The starting design was a 79-residue minibinder whose two leading helices, with the loop between them, lay across the β-strands of holo-[acyl-carrier-protein] synthase from Zavarzinella.

Target: MDAVGLGTEIVECARVRAMIDEHAERFLTRVYTPDEVRYCQTRKNSTEHFAAIWAAKEAVFKALRVAGRGGAPWAQIEVEYRDDAPRVKVRGTIRQRMVEAGVGSILLTTAFSRHYATATAVALRAGAG

Starting design: MDIIKEFLKQDREMSDISAGDFLLRIKALLKVLEKVPNPELKKLVRELQELLEKKENGEISDETAVVKARKALRRFAEQ

The two are predicted to dock like this:
Amino acid sequence: MDAVGLGTEIVECARVRAMIDEHAERFLTRVYTPDEVRYCQTRKNSTEHFAAIWAAKEAVFKALRVAGRGGAPWAQIEVEYRDDAPRVKVRGTIRQRMVEAGVGSILLTTAFSRHYATATAVALRAGAG
Amino acid sequence: MDIIKEFLKQDREMSDISAGDFLLRIKALLKVLEKVPNPELKKLVRELQELLEKKENGEISDETAVVKARKALRRFAEQ
């Protein structure tokens, strides 16, 4: 099973806080799914979690080499945490890109500090398909 | 695909961050590399793990760990 793509991204938490403060629901619904919003808002470090998920979406785009046409379809990438380990679900045009690129799965990690959130994604080749 | 070369390419395009925040990125990279089924990465993974452990134990500073981690990544990518 071969790695065929990698994306890494870092997002300044203060910039995410500013976007939320300035645009509120418009920003949140453009970038995040309802489940992601609910997850972040129930955490003590909600801004850092929002930043981590945004970094994750950017990392996935880079790993799939997606050139965002007319804006990135952020909500078509959904980050879900199980036992504090992030997993990615894709749909729509992003799922189509995975198929076209021969990608069978995406490995994802996220982390954050007080000031930054980071994510790294690795795209793994599908089987003989 | 040389995912380490790609990581370094993308890292060069990012803003300067503190040594501690860079090490956070190394921790995240390490966790994903442990799951990649590529035996050529084993030596690099062990080297990065050792650097993070030494930093956690106070044997080296954050700044020293960053310098050594970047050297290890570059050495692997240039093979």
């Amino acid at each position: 099973m071969d790695a065929v793509g990698l994306g890494t991204e870092i997002v300044e938490c203060a910039r995410v806080r500013a976007m939320i403060d300035e645009h509120a629901e418009r920003f949140l619904t453009r970038v995040y799914t309802p489940d992601e919003v609910r997850y972040c808002q129930t955490r003590k470090n909600s801004t850092e979690h929002f930043a981590a998920i945004w970094a994750a979406k950017e990392a996935v785009f880079k790993a799939l080499r997606v050139a965002g046409r007319g804006g990135a379809p952020w909500a078509q990438i959904e980050v879900e945490y199980r036992d504090d380990a992030p997993r990615v679900k894709v749909r729509g045009t992003i799922r189509q890109r995975m198929v076209e690129a021969g990608v069978g799965s995406i490995l994802l990690t996220t982390a954050f500090s007080r000031h930054y959130a980071t994510a790294t994604a690795v795209a793994l080749r599908a089987g003989a398909g | 695909m040389d995912i380490i070369k790609e990581f370094l390419k993308q890292d060069r395009e990012m803003s300067d961050i503190s040594a501690g925040d860079f090490l956070l990125r190394i921790k995240a990279l390490l966790k994903v590399l442990e799951k990649v089924p590529n035996p050529e990465l084993k030596k690099l993974v062990r080297e990065l793990q050792e650097l993070l452990e030494k930093k956690e134990n106070g044997e080296i500073s954050d700044e020293t760990a960053v310098v050594k981690a970047r050297k290890a990544l570059r050495r692997f990518a240039e093979q």

In helix 1, Ile3, Glu6 and Phe7 gathered around target Leu6, while Gln10 hydrogen-bonded to the backbone of target Leu6 and Thr8. Helix 2 ran from target Tyr116 across Thr109 to Leu107 and Val122. All structures and effects on binding described here were computed, not measured. Substitutions refer to the binder, and each variant was compared with the parent sequence, the best design up to that point.

Isoleucine 3 to methionine, with isoleucine 17 to arginine, was predicted to bind worse. Met3 kept target Ala3 and Leu6 and reached Val122, which binder Val36 no longer touched. In the loop, Arg17 retained target Ile10 but lost Tyr116, possibly because a charged side chain covered this hydrophobic patch less well.

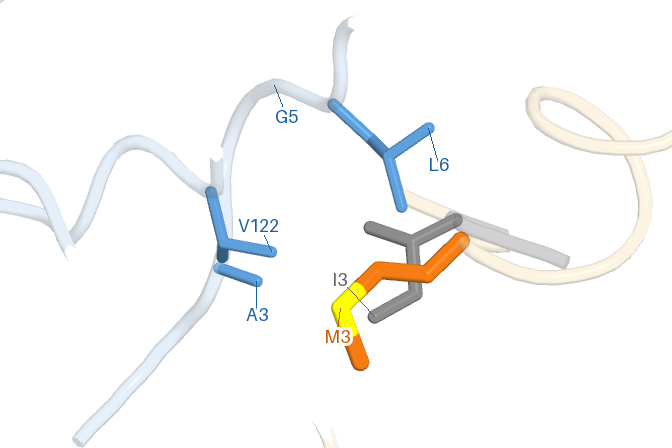
Isoleucine 3 to methionine near target Ala3, Leu6 and Val122, with the old side chain gray, the new one orange and target residues blue. The close-ups each come from a single predicted structure, whose polar contacts are dashed; a bond that most other predictions lack is treated as absent in the text.

Methionine 1 to phenylalanine and glutamine 10 to serine were together predicted to be severely damaging. Phe1 lost target Ala3 and Val4. Ser10 only grazed target Thr8 and Lys62, apparently too short to make the glutamine's backbone hydrogen bonds, and binder Arg25 also lost its bond to target Thr8.

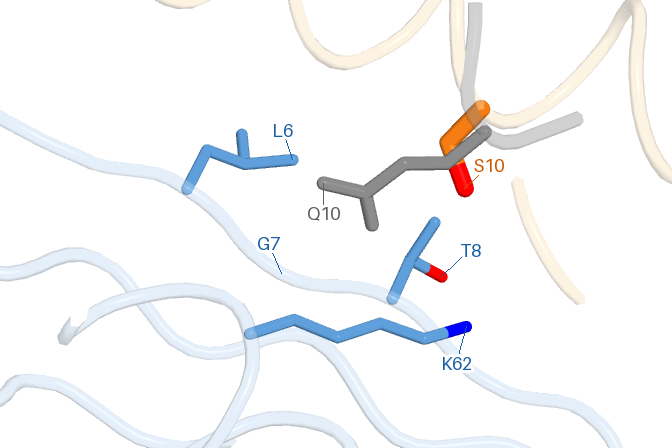
Glutamine 10 to serine beside target Leu6, Gly7, Thr8 and Lys62.

Methionine 1 to alanine with aspartate 21 to glycine was predicted to be tolerated. Ala1 left the target, and Gly21 gave up the hydrogen bond to target Ser113, while the backbone of binder Ser18 gained one to target Tyr116. The Met1 contacts thus seemed dispensable, casting suspicion on Ser10 in the previous variant.

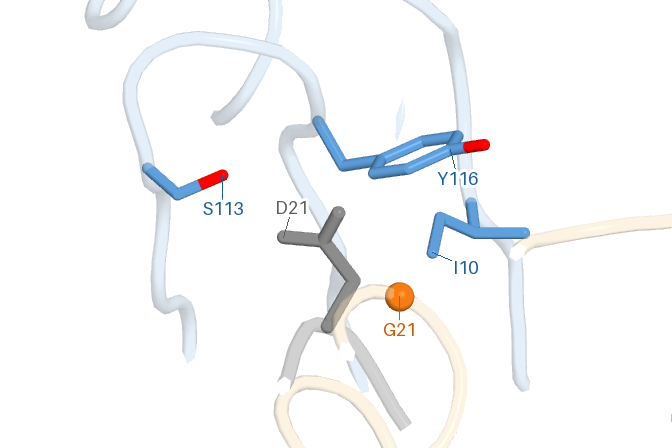
Aspartate 21 to glycine near target Ile10, Ser113 and Tyr116.

The variant combining methionine 14 to glutamine and arginine 25 to methionine was predicted to bind better. Met14 had rested against target Thr8 and Glu9, whereas Gln14 hydrogen-bonded to the backbone of target Thr8 and Ile10. In helix 2, Met25 replaced the arginine's hydrogen bond to target Thr8 with nonpolar contact and stayed against Ile10. An amide along the strand and an uncharged side chain over it may both have helped. This became the parent sequence.

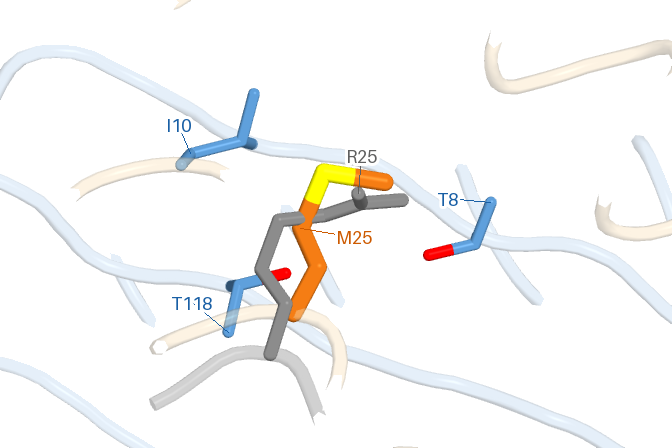
Arginine 25 to methionine near target Thr8, Ile10 and Thr118.

Valine 32 to methionine, paired with lysine 35 to leucine, left predicted binding about the same. Met32 spread further over the sheet, adding target Leu108 and Ala121, but Leu35 only brushed target Leu107, where the lysine had rested. Gains and losses may have cancelled, and the parent sequence was kept.

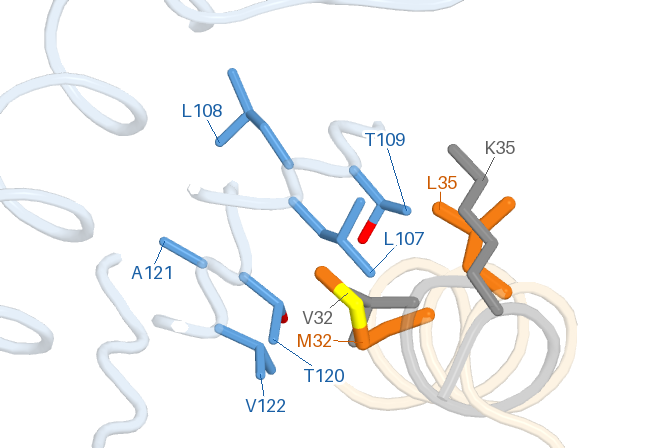
Valine 32 to methionine and lysine 35 to leucine over target Leu107, Thr109, Thr120 and Val122.

With isoleucine 3 to threonine and lysine 31 to isoleucine, the design was predicted to bind much worse. Thr3 kept target Leu6 but lost Ala3, Ile31 still met target Thr109, and binder Lys35 left target Leu107. A smaller, polar residue may have covered Leu6 poorly, although these modest shifts did not explain so large a drop.

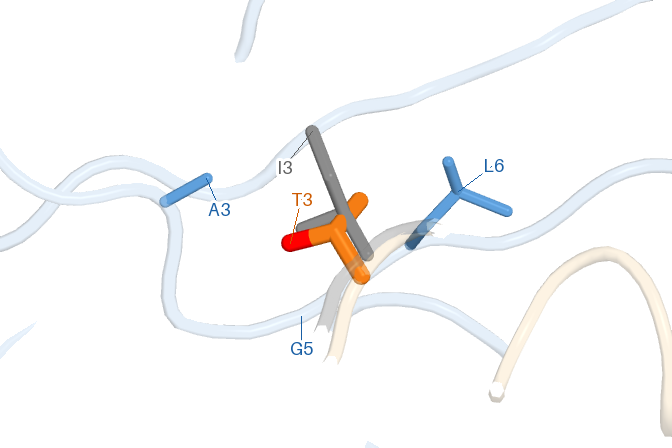
Isoleucine 3 to threonine beside target Ala3, Gly5 and Leu6.

Isoleucine 3 to lysine, phenylalanine 7 to tryptophan, glutamine 10 to asparagine and aspartate 21 to alanine were jointly predicted to be very damaging. Lys3 left target Leu6 and brought its positive charge close to target Arg65. Trp7 kept the phenylalanine's partners, and Ala21 retained target Tyr116 but not Ile10. Asn10, one carbon shorter than glutamine, lost steady contact altogether. Charge repulsion and the missing backbone bonds were both plausible causes.

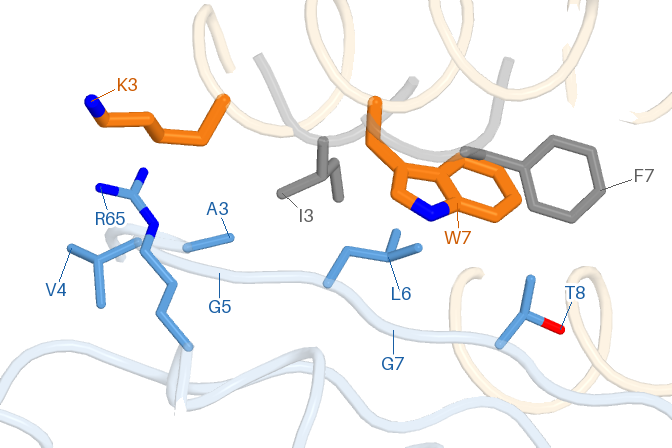
Isoleucine 3 to lysine and phenylalanine 7 to tryptophan near target Val4, Leu6, Thr8 and Arg65.

Aspartate 21 to asparagine with lysine 27 to alanine was predicted to be neutral and was not carried forward. Asn21 lay against target Ile10 and Tyr116 as the aspartate had, suggesting that the charge mattered little. Neither residue at position 27 made steady contact.

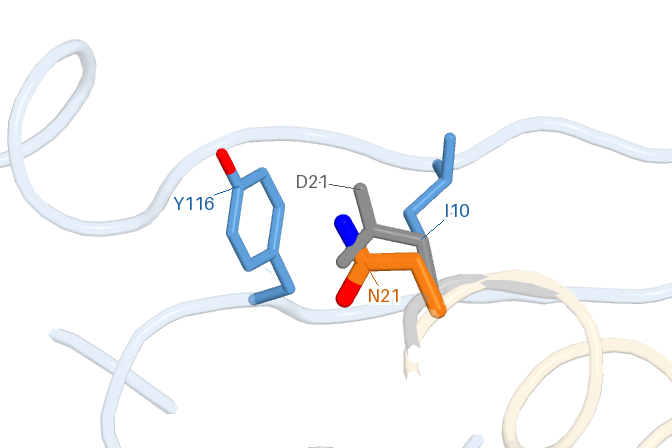
Aspartate 21 to asparagine beside target Ile10 and Tyr116.

A variant carrying phenylalanine 7 to glutamate, alanine 28 to glutamine, leucine 29 to isoleucine and proline 37 to glutamate was predicted to bind far worse. Glu7 formed a salt bridge with target Lys62 and a hydrogen bond to the Thr8 backbone. Gln28 hydrogen-bonded to target Thr109, Ile29 met target Thr120, and Glu37 remained peripheral. However, the binder shifted, and its Ile3 and Glu6 came off target Leu6. The new polar bonds apparently did not compensate for the altered fit.

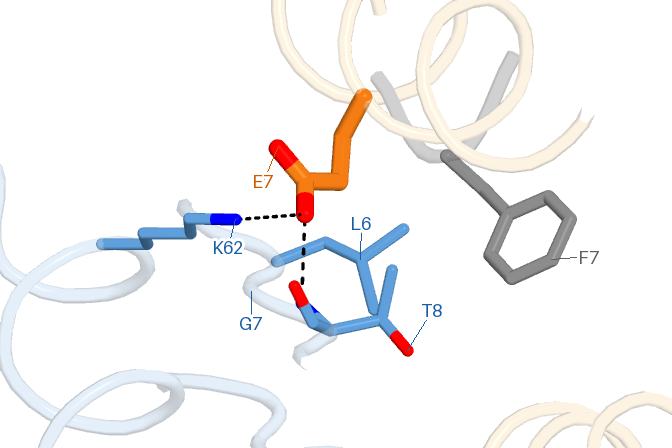
Phenylalanine 7 to glutamate near target Leu6, Gly7, Thr8 and Lys62.

Alanine 28 to serine with proline 37 to serine was predicted to be damaging. Ser28 kept the backbone bond to target Thr109 and added hydrogen bonds to Thr109 and Thr120. Ser37 lost the proline's faint contact with target Met1, and binder Lys35 left target Leu107. Burying a hydroxyl may have cost more than its bonds returned, though the loop substitution could also have contributed.

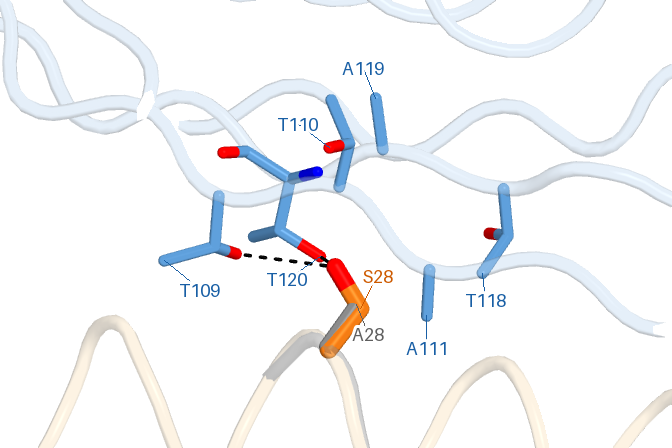
Alanine 28 to serine near target Thr109, Thr118 and Thr120.

Glutamine 10 to arginine plus methionine 25 to histidine was predicted to bind much worse. The variant could not be placed reliably on the target, so its contacts were unknown. Both substitutions removed side chains that had engaged target Thr8, one through its backbone and one by nonpolar contact.

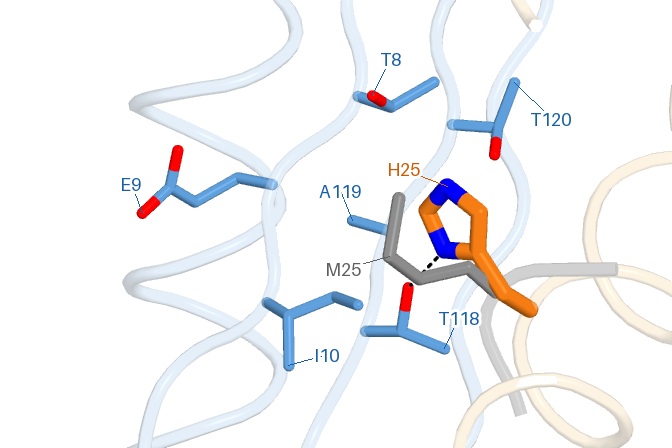
Methionine 25 to histidine near target Thr8, Ile10 and Thr118.

Predicted binding hardly changed with glutamine 14 to isoleucine and isoleucine 17 to valine. Ile14 traded the backbone hydrogen bonds for hydrophobic contact with target Ile10, which Val17 skimmed just as Ile17 had. The Gln14 bonds therefore seemed replaceable, but the parent sequence stood.

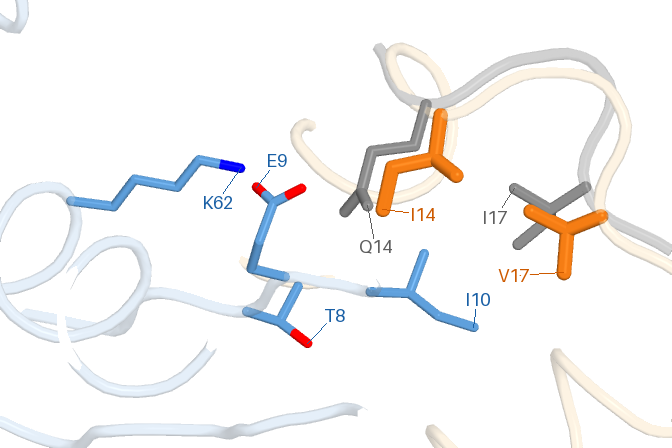
Glutamine 14 to isoleucine and isoleucine 17 to valine near target Thr8, Glu9 and Ile10.

Aspartate 11 to valine, aspartate 16 to histidine, aspartate 21 to asparagine and valine 32 to methionine were together predicted to be advantageous. Positions 11 and 16 made no steady contact before or after, and Asn21 kept target Ile10 and Tyr116. Met32 again extended to target Leu108 and Ala121, and binder Lys27 now met target Ala111. Broader coverage of the sheet and less negative charge may both have helped, but Met32 and Asn21 had each appeared in neutral variants, so no single substitution could be credited. All were carried into the new parent sequence.

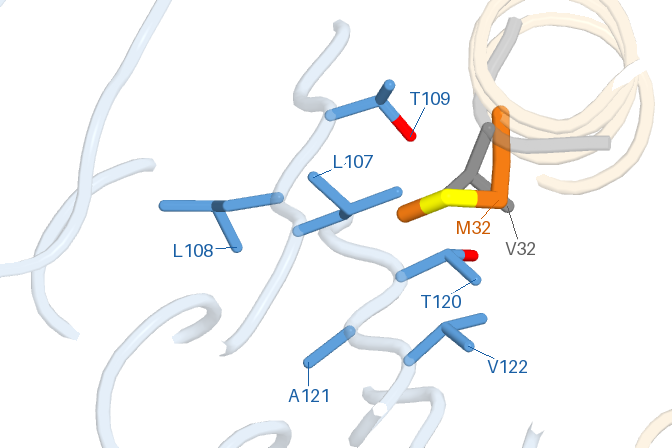
Valine 32 to methionine over target Leu107, Leu108, Thr109, Thr120, Ala121 and Val122.

Leucine 29 to phenylalanine with proline 37 to aspartate was predicted to bind better. Phe29 only skimmed target Thr120, as the leucine had, and now also Leu6, while position 37 stayed clear of the target. Nearby, binder Ala28 gained contact with target Thr110, and binder Lys35 hydrogen-bonded to the backbone of target Leu108. The benefit may have been indirect, through a better-seated helix 2. This variant became the parent sequence.

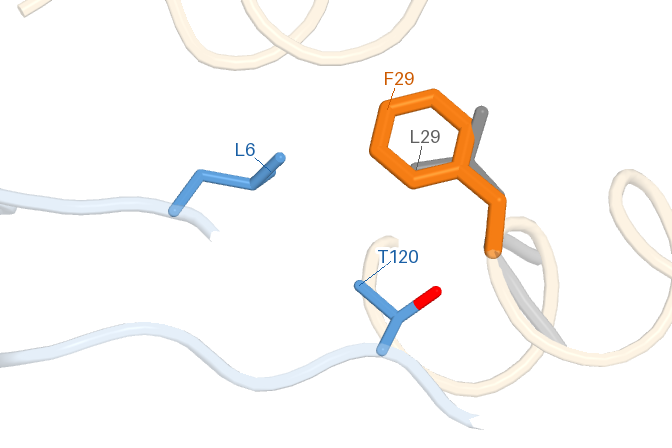
Leucine 29 to phenylalanine near target Leu6 and Thr120.

Glutamine 14 to histidine and lysine 31 to asparagine were predicted to be tolerated, with no gain over the parent sequence. His14 exchanged the backbone bonds for a hydrogen bond to target Glu9. The shorter Asn31 still touched target Thr109 but lost the bond to the Thr110 backbone, which seemed inessential.

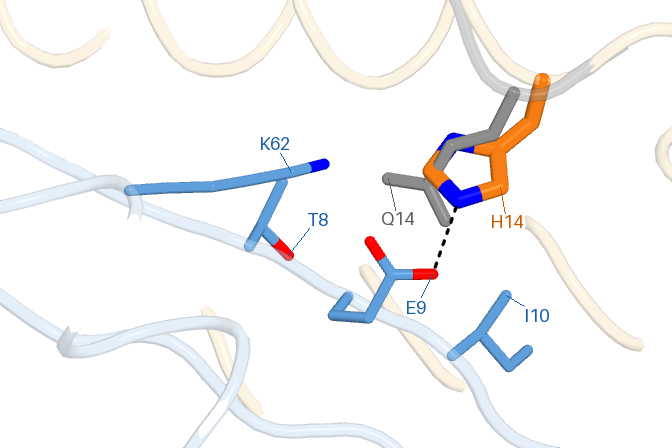
Glutamine 14 to histidine near target Thr8, Glu9, Ile10 and Lys62.

Isoleucine 3 to alanine, phenylalanine 7 to methionine, glutamine 10 to asparagine and lysine 27 to valine gave a variant predicted to bind far worse. No dependable binding position emerged. In the parent sequence, Ile3, Phe7 and Gln10 had all engaged target Leu6, and Lys27 had touched target Ala111. Trimming the side chains around Leu6 together probably undermined the hold of helix 1.

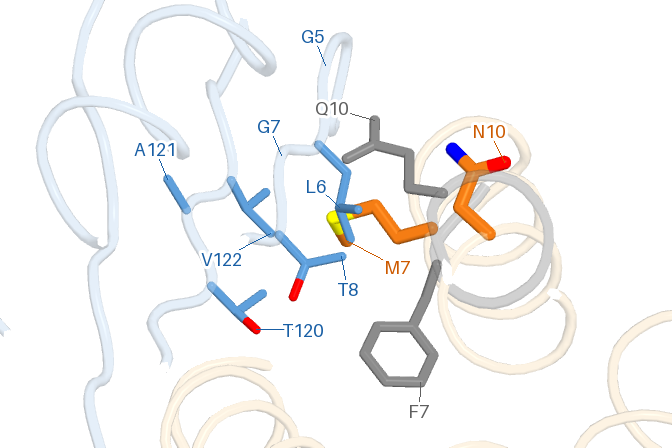
Glutamine 10 to asparagine and phenylalanine 7 to methionine, laid onto the earlier design's pose, near target Leu6, Gly7 and Thr8.

The best design overall carried Val11, Gln14, His16, Asn21, Met25, Phe29, Met32 and Asp37. It was predicted to bind far better than the starting design, with a confidently modelled interface.

Final design: MDIIKEFLKQVREQSHISAGNFLLMIKAFLKMLEKVDNPELKKLVRELQELLEKKENGEISDETAVVKARKALRRFAEQ

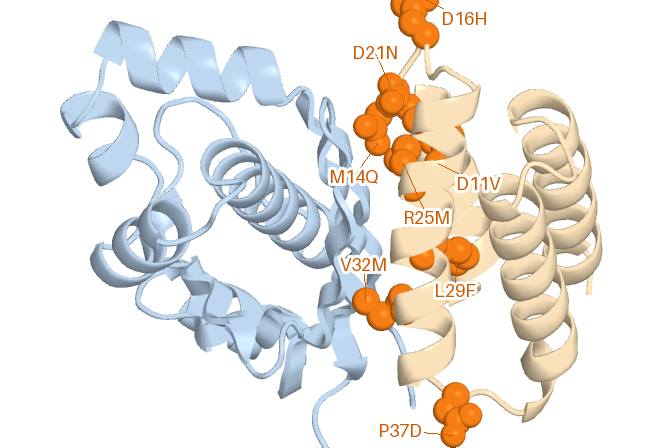
The whole final complex, with the target pale blue, the binder pale orange and side chains that differ from the start as orange spheres.

Taken together, the predictions favored a binder that gripped the target strand around Leu6 and Thr8 with helix 1 and covered the neighboring sheet with helix 2. They favored glutamine at binder position 10, long enough to reach the target backbone, with hydrophobic Ile3 and Phe7 against target Leu6. Every variant that altered one of these fared worse, although always alongside other substitutions. On helix 2, the preferred set was methionine at 25 over target Thr8 and Ile10, a small alanine at 28 against target Thr109, phenylalanine at 29, and methionine at 32 between target Leu107 and Val122. Binder Leu24, against target Ala111 and Phe112, was never varied, while positions 14 and 21 accepted several kinds of side chain. The predictions argued against shortening Gln10, placing positive charge near target Arg65, or adding polar side chains at binder positions 7 and 28, even where these formed new hydrogen bonds.